Scientist: The target is a DUF1722 domain-containing protein from Lactobacillales, possibly just one domain of it: MSQWQQDWAYQKYWVMAHSQQHYNAIRQLARHNDWSATKQERYQQLLAEAEQITPTKATLTTAYQHVWGYFKKQCTLAEKQRYLNLLTNLTPAHDQLGPFLWQLTVKYEVAYLLASRLLRTFDQHENQR

The starting binder is a nanobody: DVQLVESGGGLVQPGGSLRLSCAASGFTYPIFWMGWFRQAPGKEREFIGGIILVGGRTYYAVSVKGRFTISRDNSKNTLYLQMNSLRPEDTAVYYCAAVVLLDATDDSNQEYWGQGTLVTVSS

Co-folded model of the target and the binder:
Amino acid sequence: MSQWQQDWAYQKYWVMAHSQQHYNAIRQLARHNDWSATKQERYQQLLAEAEQITPTKATLTTAYQHVWGYFKKQCTLAEKQRYLNLLTNLTPAHDQLGPFLWQLTVKYEVAYLLASRLLRTFDQHENQR
Amino acid sequence: DVQLVESGGGLVQPGGSLRLSCAASGFTYPIFWMGWFRQAPGKEREFIGGIILVGGRTYYAVSVKGRFTISRDNSKNTLYLQMNSLRPEDTAVYYCAAVVLLDATDDSNQEYWGQGTLVTVSS
Repeated sequence: MSQWQQDWAYQKYWVMAHSQQHYNAIRQLARHNDWSATKQERYQQLLAEAEQITPTKATLTTAYQHVWGYFKKQCTLAEKQRYLNLLTNLTPAHDQLGPFLWQLTVKYEVAYLLASRLLRTFDQHENQR
Repeated sequence: DVQLVESGGGLVQPGGSLRLSCAASGFTYPIFWMGWFRQAPGKEREFIGGIILVGGRTYYAVSVKGRFTISRDNSKNTLYLQMNSLRPEDTAVYYCAAVVLLDATDDSNQEYWGQGTLVTVSS
């Protein structure tokens, strides 16, 4: 079994938060179930390029909306209202939404998100359980 | 049959150590992640830590960081939790969990859980 799929699961939302173009390029690369050494090299190149791109409000919004989908069926009304407020005020320089989504990830024990690169970056901003 | 089976639980004195094992069998999809949770009587279940199988990256909840260590034996498809400096507050049923990828190009994944193993830390 190729390990690129497991790495992509780890990287996916992080790449989305940084560049929709690179996210889309990797999805295109993964089509046709024909992974190769050439595709592996291209995948690593796309990841390295995404490392150099600064998130925008638009790319952060897209990534966080996908993450929010994990909580929609179980969240409280207060949590939904807070999500909407933090999303409205989101900027790359003042991102209170990422730390909040990390708190929900821990609260609801969403294993996929606990393992996701993007969400892991906010563990350093929150030391409480 | 997909199974996660925990073992190694028991009674241990405060300050002691214990190693839990979680044997994974019957998986036909790639395991992306494995981890440990615990639930003390009357409390909500709590995340302890996990390992991302590609690269072996581990991470831990603040409550156990520095005391607990996660490792994996790839040849036996077994996850371990080494618990050191145990405290009465660590008393709980410990659960192993795994996430598999059904389709790496979207969000298709599946969570599996073990039945738990009891750890009691008491004088």

Where do they meet?

Colleague: At a mostly helical site. With each chain numbered sequentially, not by an antibody scheme, the binder's CDR1 sets Phe32 among target Gln6, Ala9, Tyr10, Tyr112 and Ala115. CDR2 lies alongside, at target Tyr10, while CDR3 reaches target Gln5, Lys12, Ala111 and Tyr112. In the framework, Phe37 and Phe47 cover target Leu114, and Arg45 forms a salt bridge with target Glu109. All structures and binding effects here are computed predictions, not laboratory measurements.

Scientist: Take that as the baseline, which any better mutant replaces. What does L101F do in CDR3?

Colleague: Predicted affinity is about the same, so Leu101 stays. Leucine rests against target Gln5, Ala9 and Tyr112. Phenylalanine keeps Ala9 and Tyr112 but loses Gln5, so the larger hydrophobic group seems to offer no advantage.

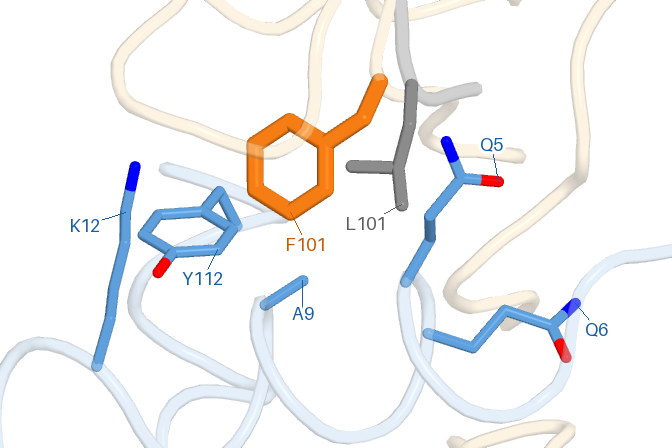
L101F near target Gln5, Ala9 and Tyr112, with the old side chain gray, the new one orange and target residues blue. Only one of the repeated predictions is pictured each time, with dashes for its possible hydrogen bonds; the text counts only contacts that most of the models share.

Scientist: What about P30N in CDR1 with V99I and D107W in CDR3?

Colleague: That mutant is expected to hurt badly. In the baseline, Pro30 touches target Met1, Val99 meets target Ala111 and Tyr112, and Asp107 pairs with target Lys12 and hydrogen bonds to Tyr13. Tryptophan cannot keep that salt bridge, but the mutant has no reliable bound structure, and no single mutation can be blamed.

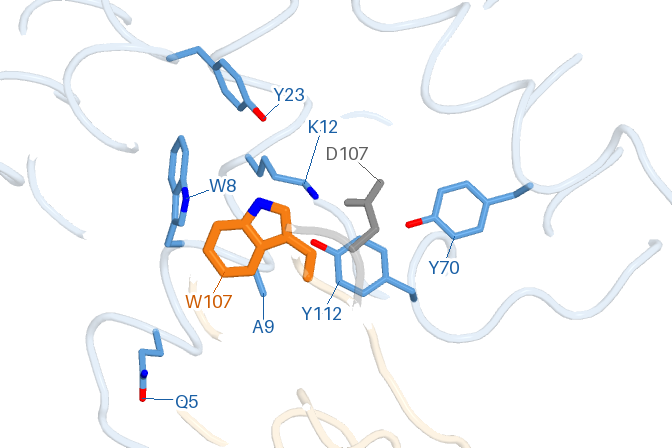
D107W beside target Trp8, Lys12 and Tyr23.

Scientist: And F32R in CDR1?

Colleague: Predicted affinity is far lower. Phe32 lies between the rings of target Tyr10 and Tyr112 and the methyl groups of Ala9 and Ala115. The arginine mutant cannot be placed with confidence, plausibly because burying a charge in such nonpolar surroundings is costly.

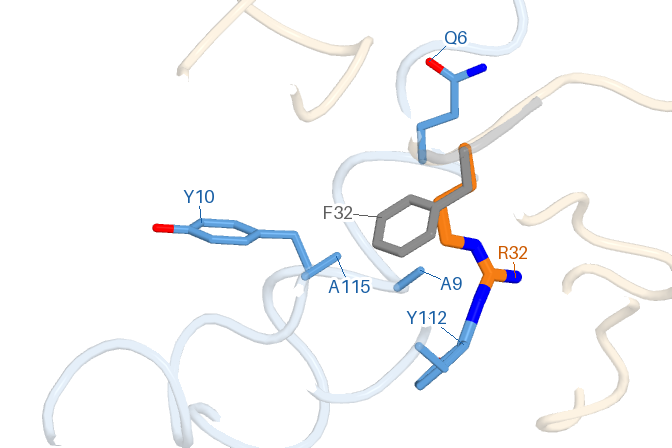
F32R among target Ala9, Tyr10, Tyr112 and Ala115.

Scientist: How does E111Q in CDR3 fare?

Colleague: It is expected to help greatly, and it becomes the baseline. The binder's Glu111 hydrogen bonds to the backbone of target Ala111. Glutamine keeps that bond, nestles against the alanine and also bonds to the backbone of target Glu109, a residue that framework Trp113 now contacts. An amide can donate hydrogen bonds where a carboxylate cannot, and removing a negative charge near the target's glutamate may also ease repulsion.

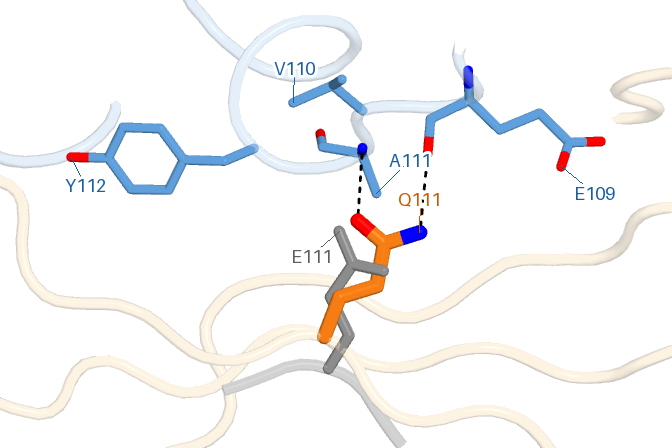
E111Q beside target Glu109, Val110 and Ala111.

Scientist: What happens with F32M?

Colleague: It is expected to hurt a great deal. Methionine still reaches target Ala9 and Tyr112, but gives up Gln6, Tyr10 and Ala115. Being hydrophobic is apparently not enough, since a narrow, flexible chain covers less of this patch than a flat ring.

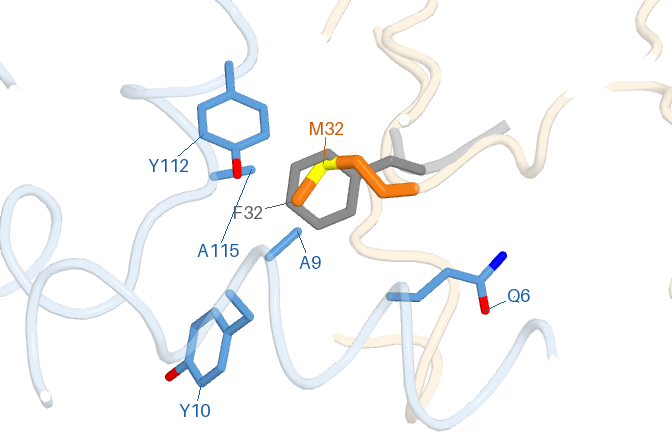
F32M with target Gln6, Ala9, Tyr10 and Tyr112.

Scientist: Suppose T58I in CDR2 comes with V99I and N109S in CDR3.

Colleague: Predicted affinity is much lower. Binder Thr58 only grazes target Glu126, whereas binder Val99 and Asn109 both lean on target Tyr112, and the asparagine hydrogen bonds to target Tyr70. Serine may be too short for that bond, or isoleucine may crowd its neighbors. With no dependable complex and no single mutants, the cause stays open.

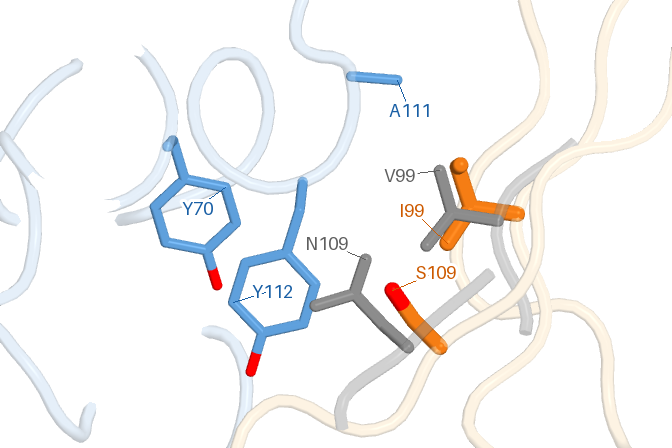
V99I and N109S near target Tyr70, Ala111 and Tyr112.

Scientist: And A104L, T105Q and Q111F, all in CDR3?

Colleague: Together they are expected to hurt severely. Baseline Ala104 touches target Trp4 and Gln5, and binder Thr105 touches target Ala30. Phenylalanine cannot make the side-chain hydrogen bonds of binder Gln111, which makes it a suspect, but the mutant's placement is uncertain and the other mutations may contribute.

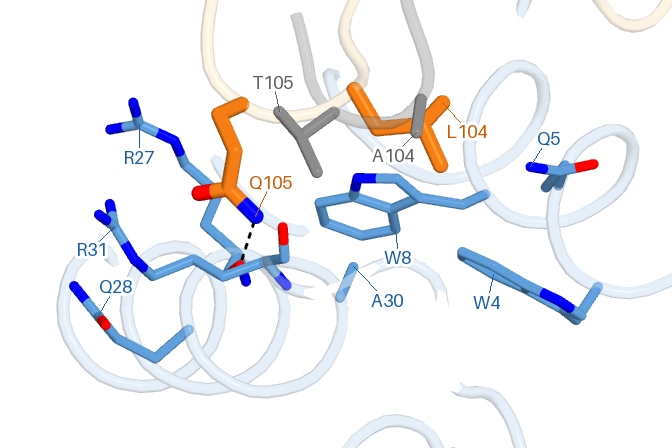
A104L and T105Q near target Trp4, Gln5 and Ala30.

Scientist: What does W33Y do in CDR1?

Colleague: It leaves predicted affinity essentially level and is not kept. Tyrosine lies against target Ala111 and Ala115 as tryptophan does, so one aromatic side chain seems to serve as well as the other.

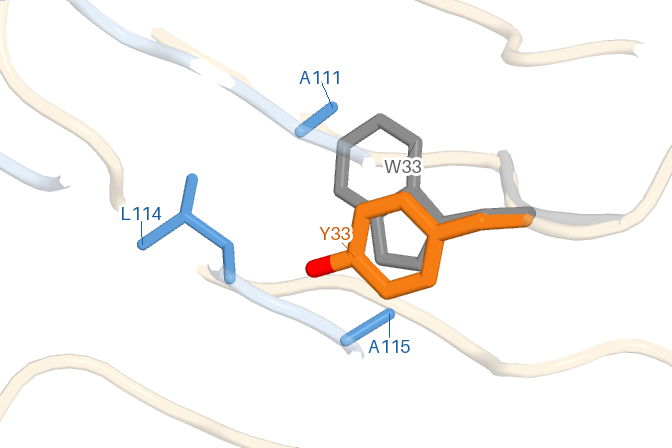
W33Y facing target Ala111, Leu114 and Ala115.

Scientist: How about V54H in CDR2 with V99W and N109L in CDR3?

Colleague: This mutant has far lower predicted affinity. In the baseline, Val54 contacts target Gln3 and Gln6, while Val99 and Asn109 adjoin target Tyr112. Histidine and tryptophan add bulk, and leucine cannot hydrogen bond to target Tyr70. Any of these could matter, and there is no trustworthy bound structure to distinguish them.

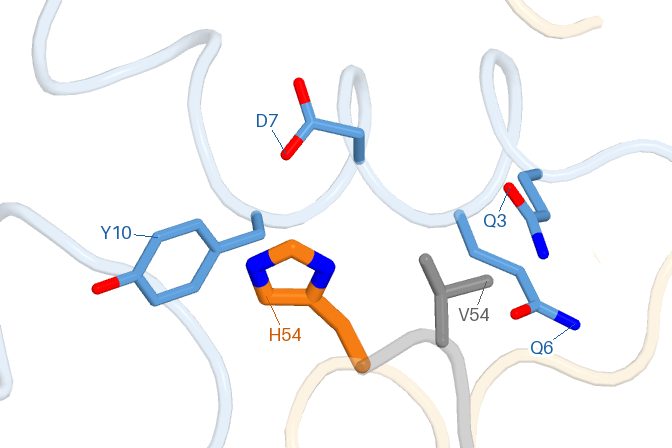
V54H near target Gln3, Gln6 and Asp7.

Scientist: And T105D in CDR3?

Colleague: It is expected neither to help nor to hurt, so Thr105 remains. Aspartate trades threonine's contact with target Ala30 for a hydrogen bond to target Trp8, and binder Arg57 settles against target Tyr10. The gains and losses may simply cancel.

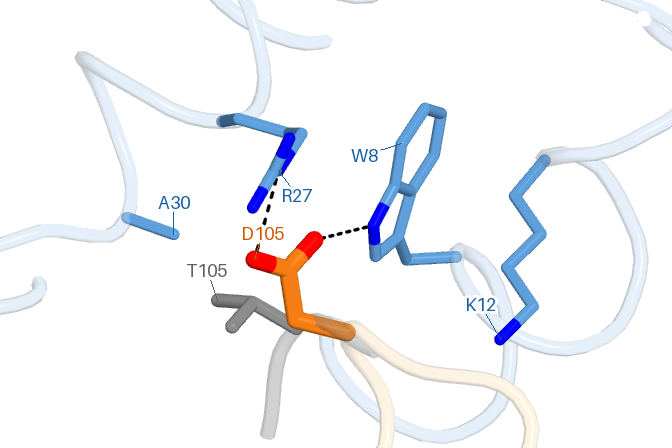
T105D near target Trp8, Arg27 and Ala30.

Scientist: What does Q111N do?

Colleague: Predicted affinity is sharply lower. Asparagine only brushes target Ala111, the bonds to the backbone of target Glu109 and Ala111 vanish, and binder Trp113 loses its contact with that glutamate. The amide is the same but the chain is one carbon shorter, which suggests that neutrality is not enough without reach.

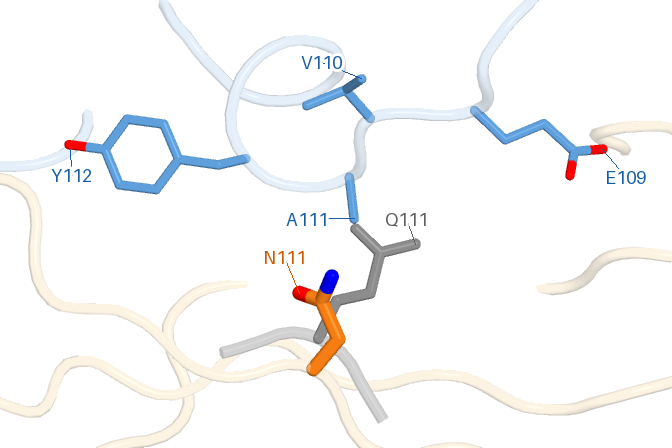
Q111N beside target Glu109, Val110 and Ala111.

Scientist: What about Y29G and W33L in CDR1 with D106V in CDR3?

Colleague: The combination is expected to help, and all three enter the baseline. Binder position 29 has no steady contact either way, and Leu33 keeps tryptophan's partners, target Ala111 and Ala115. Binder Val106 retains a backbone hydrogen bond to target Lys12 and adds packing against target Gln5, Trp8 and Ala9, a surface that plausibly suits a nonpolar group. Elsewhere, binder Ala104 swaps packing for a backbone bond to target Gln5, and binder Asp107 loses its salt bridge with target Lys12. No mutation can take the credit alone.

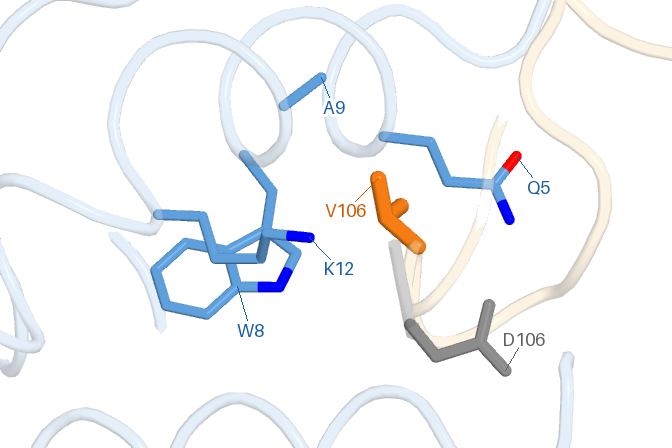
D106V with target Gln5, Trp8, Ala9 and Lys12.

Scientist: And Y59Q in CDR2?

Colleague: Predicted affinity hardly moves, and Tyr59 stays. Its ring contacts target Ala115 and Arg120. Glutamine keeps Arg120 and replaces the alanine contact with a hydrogen bond to the backbone of target Leu114, apparently an even exchange.

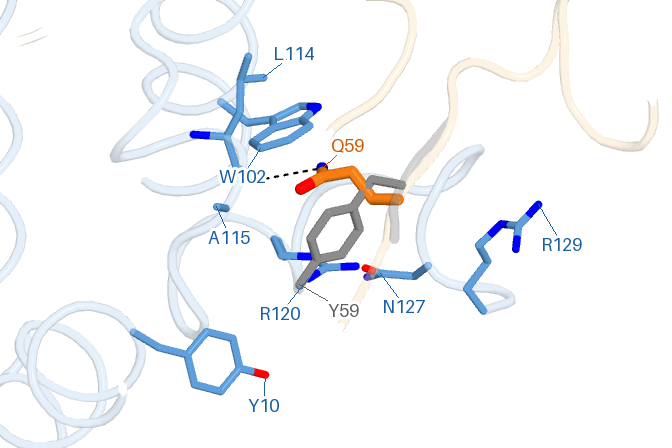
Y59Q near target Leu114, Ala115 and Arg120.

Scientist: How does L33S fare in CDR1?

Colleague: Predicted affinity is higher, so Ser33 joins the baseline. Serine only skims target Ala111 and Ala115, where leucine packs. Meanwhile binder Tyr59 gains contact with target Leu114, and binder Leu101 loses target Gln6. These contacts don't clearly explain the gain, though a small residue may let its neighbors sit better.

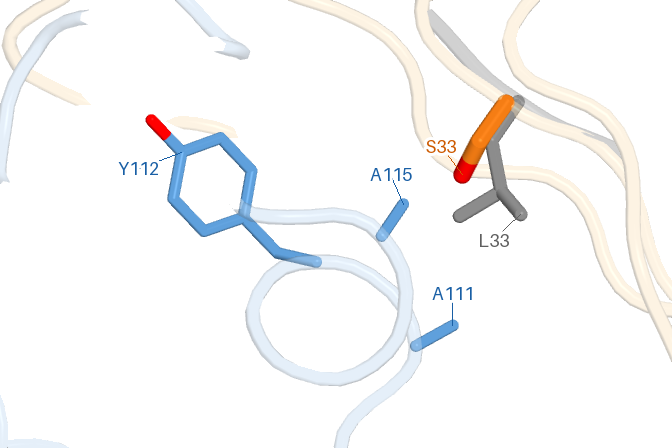
L33S facing target Ala111, Tyr112 and Ala115.

Scientist: What about D107N in CDR3?

Colleague: No real change in binding is expected, and Asp107 is retained. In this baseline it forms a salt bridge with target Arg27. Asparagine makes only glancing contact with target Lys12 and Arg27, and binder Thr105 loses its backbone bond to target Trp8. The charge pair seems to contribute little, perhaps because water competes for it.

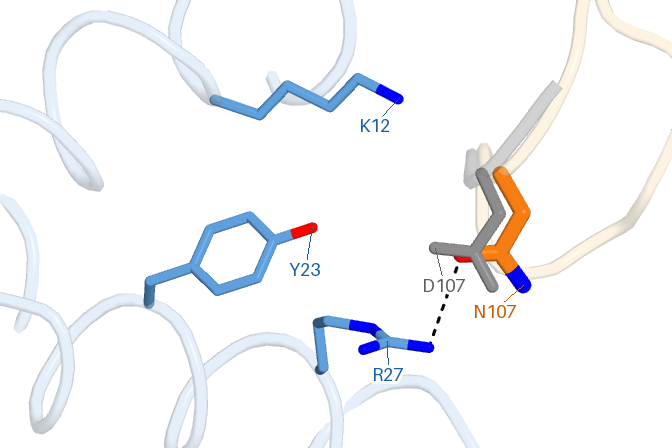
D107N near target Lys12, Tyr23 and Arg27.

Scientist: And A104E in the same loop?

Colleague: Predicted affinity is similar, so Ala104 stays. Both residues make a backbone hydrogen bond to target Gln5. Alanine touches target Asn33, whereas glutamate lies along target Arg31 and bonds to the backbone of His32 and Asn33. The cost of ordering a long, charged side chain may offset those bonds.

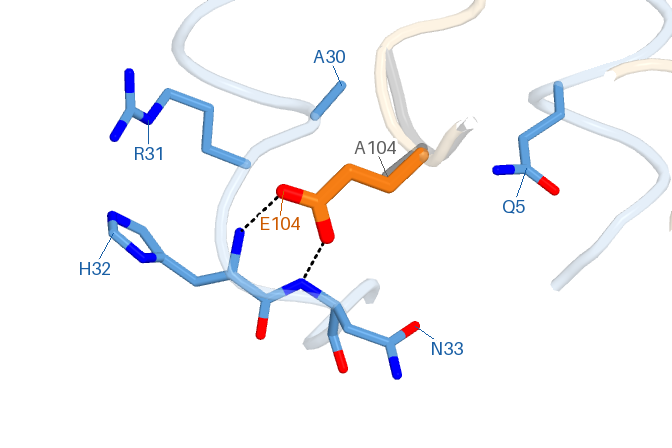
A104E near target Gln5, Arg31, His32 and Asn33.

Scientist: What does F32W do?

Colleague: It is expected to hurt, though less than arginine or methionine against their baselines. Tryptophan keeps all of phenylalanine's partners and adds a hydrogen bond to the backbone of target Gln6. However, binder Arg57 loses its bond to target Tyr10, and binder Val54 and Leu101 lose target Asp7 and Gln5 respectively, while new contacts form with target Met1. The larger ring may nudge the surrounding loops out of place.

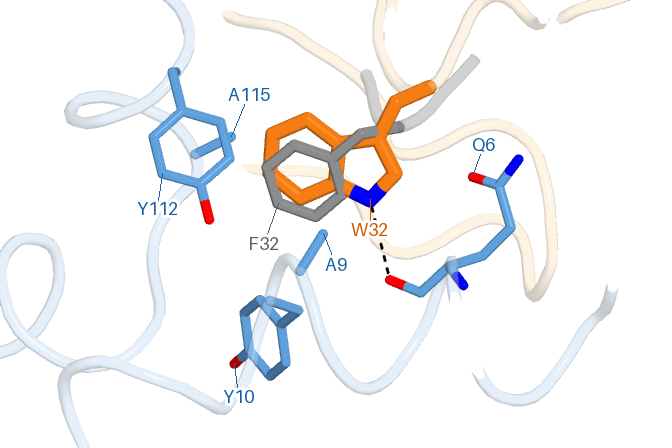
F32W among target Gln6, Tyr10, Tyr112 and Ala115.

Scientist: And T105S in CDR3?

Colleague: Predicted affinity is about unchanged, and the baseline stands. Threonine makes a backbone bond to target Trp8 and rests on target Ala30 and Arg31. Serine has only faint contact with target Trp8, Arg27 and Ala30, so this position seems to bear little load.

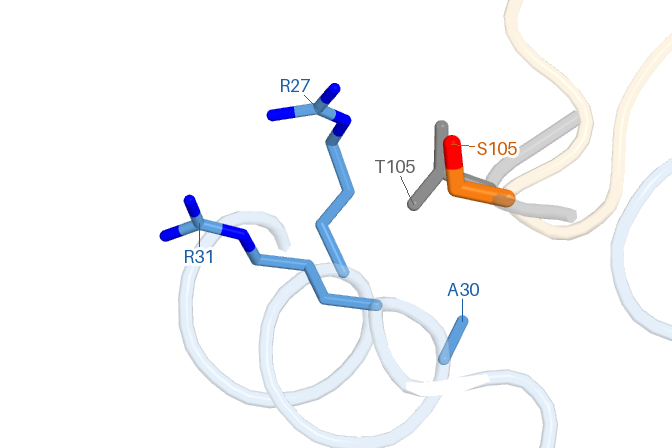
T105S near target Arg27, Ala30 and Arg31.

Scientist: Which design ranks best overall?

Colleague: The one carrying Y29G, W33S, D106V and E111Q relative to the start. Its predicted affinity is far higher than the starting design's, and its interface is modelled with confidence. Its sequence is: DVQLVESGGGLVQPGGSLRLSCAASGFTGPIFSMGWFRQAPGKEREFIGGIILVGGRTYYAVSVKGRFTISRDNSKNTLYLQMNSLRPEDTAVYYCAAVVLLDATVDSNQQYWGQGTLVTVSS

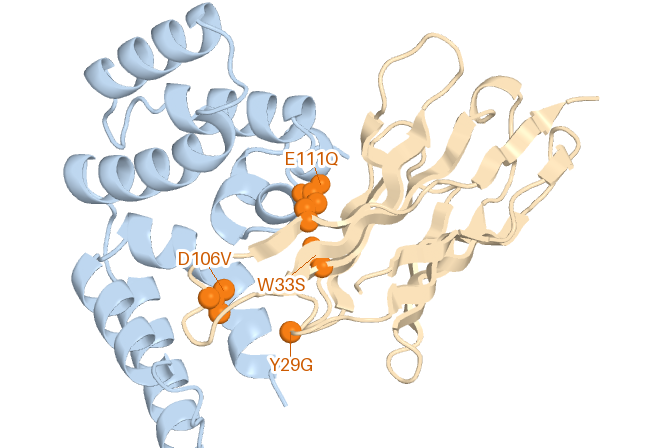
The whole final complex, with the target pale blue, the binder pale orange and side chains that differ from the start as orange spheres.

Scientist: So what does this target want from a binder?

Colleague: The predictions most clearly favor phenylalanine at binder position 32, filling the patch around target Tyr10 and Tyr112, and glutamine at binder position 111, a neutral amide long enough to reach the backbone of target Glu109 and Ala111. They prefer a small serine to leucine at binder position 33. Valine at 106 adds packing, though its benefit appears only in combination. The binder's Phe37, Arg45 and Phe47 hold their contacts in the best design, but no mutant tests them.

Binder positions 59, 101, 104, 105 and 107 tolerate the single mutations described, and new hydrogen bonds there bring no clear predicted gain. Binder Val99 and Asn109 are safest left alone, with the caveat that they change only within multiple mutants. Above all, the predictions favor avoiding a charged, flexible or oversized side chain at 32, and an acidic or shortened one at 111.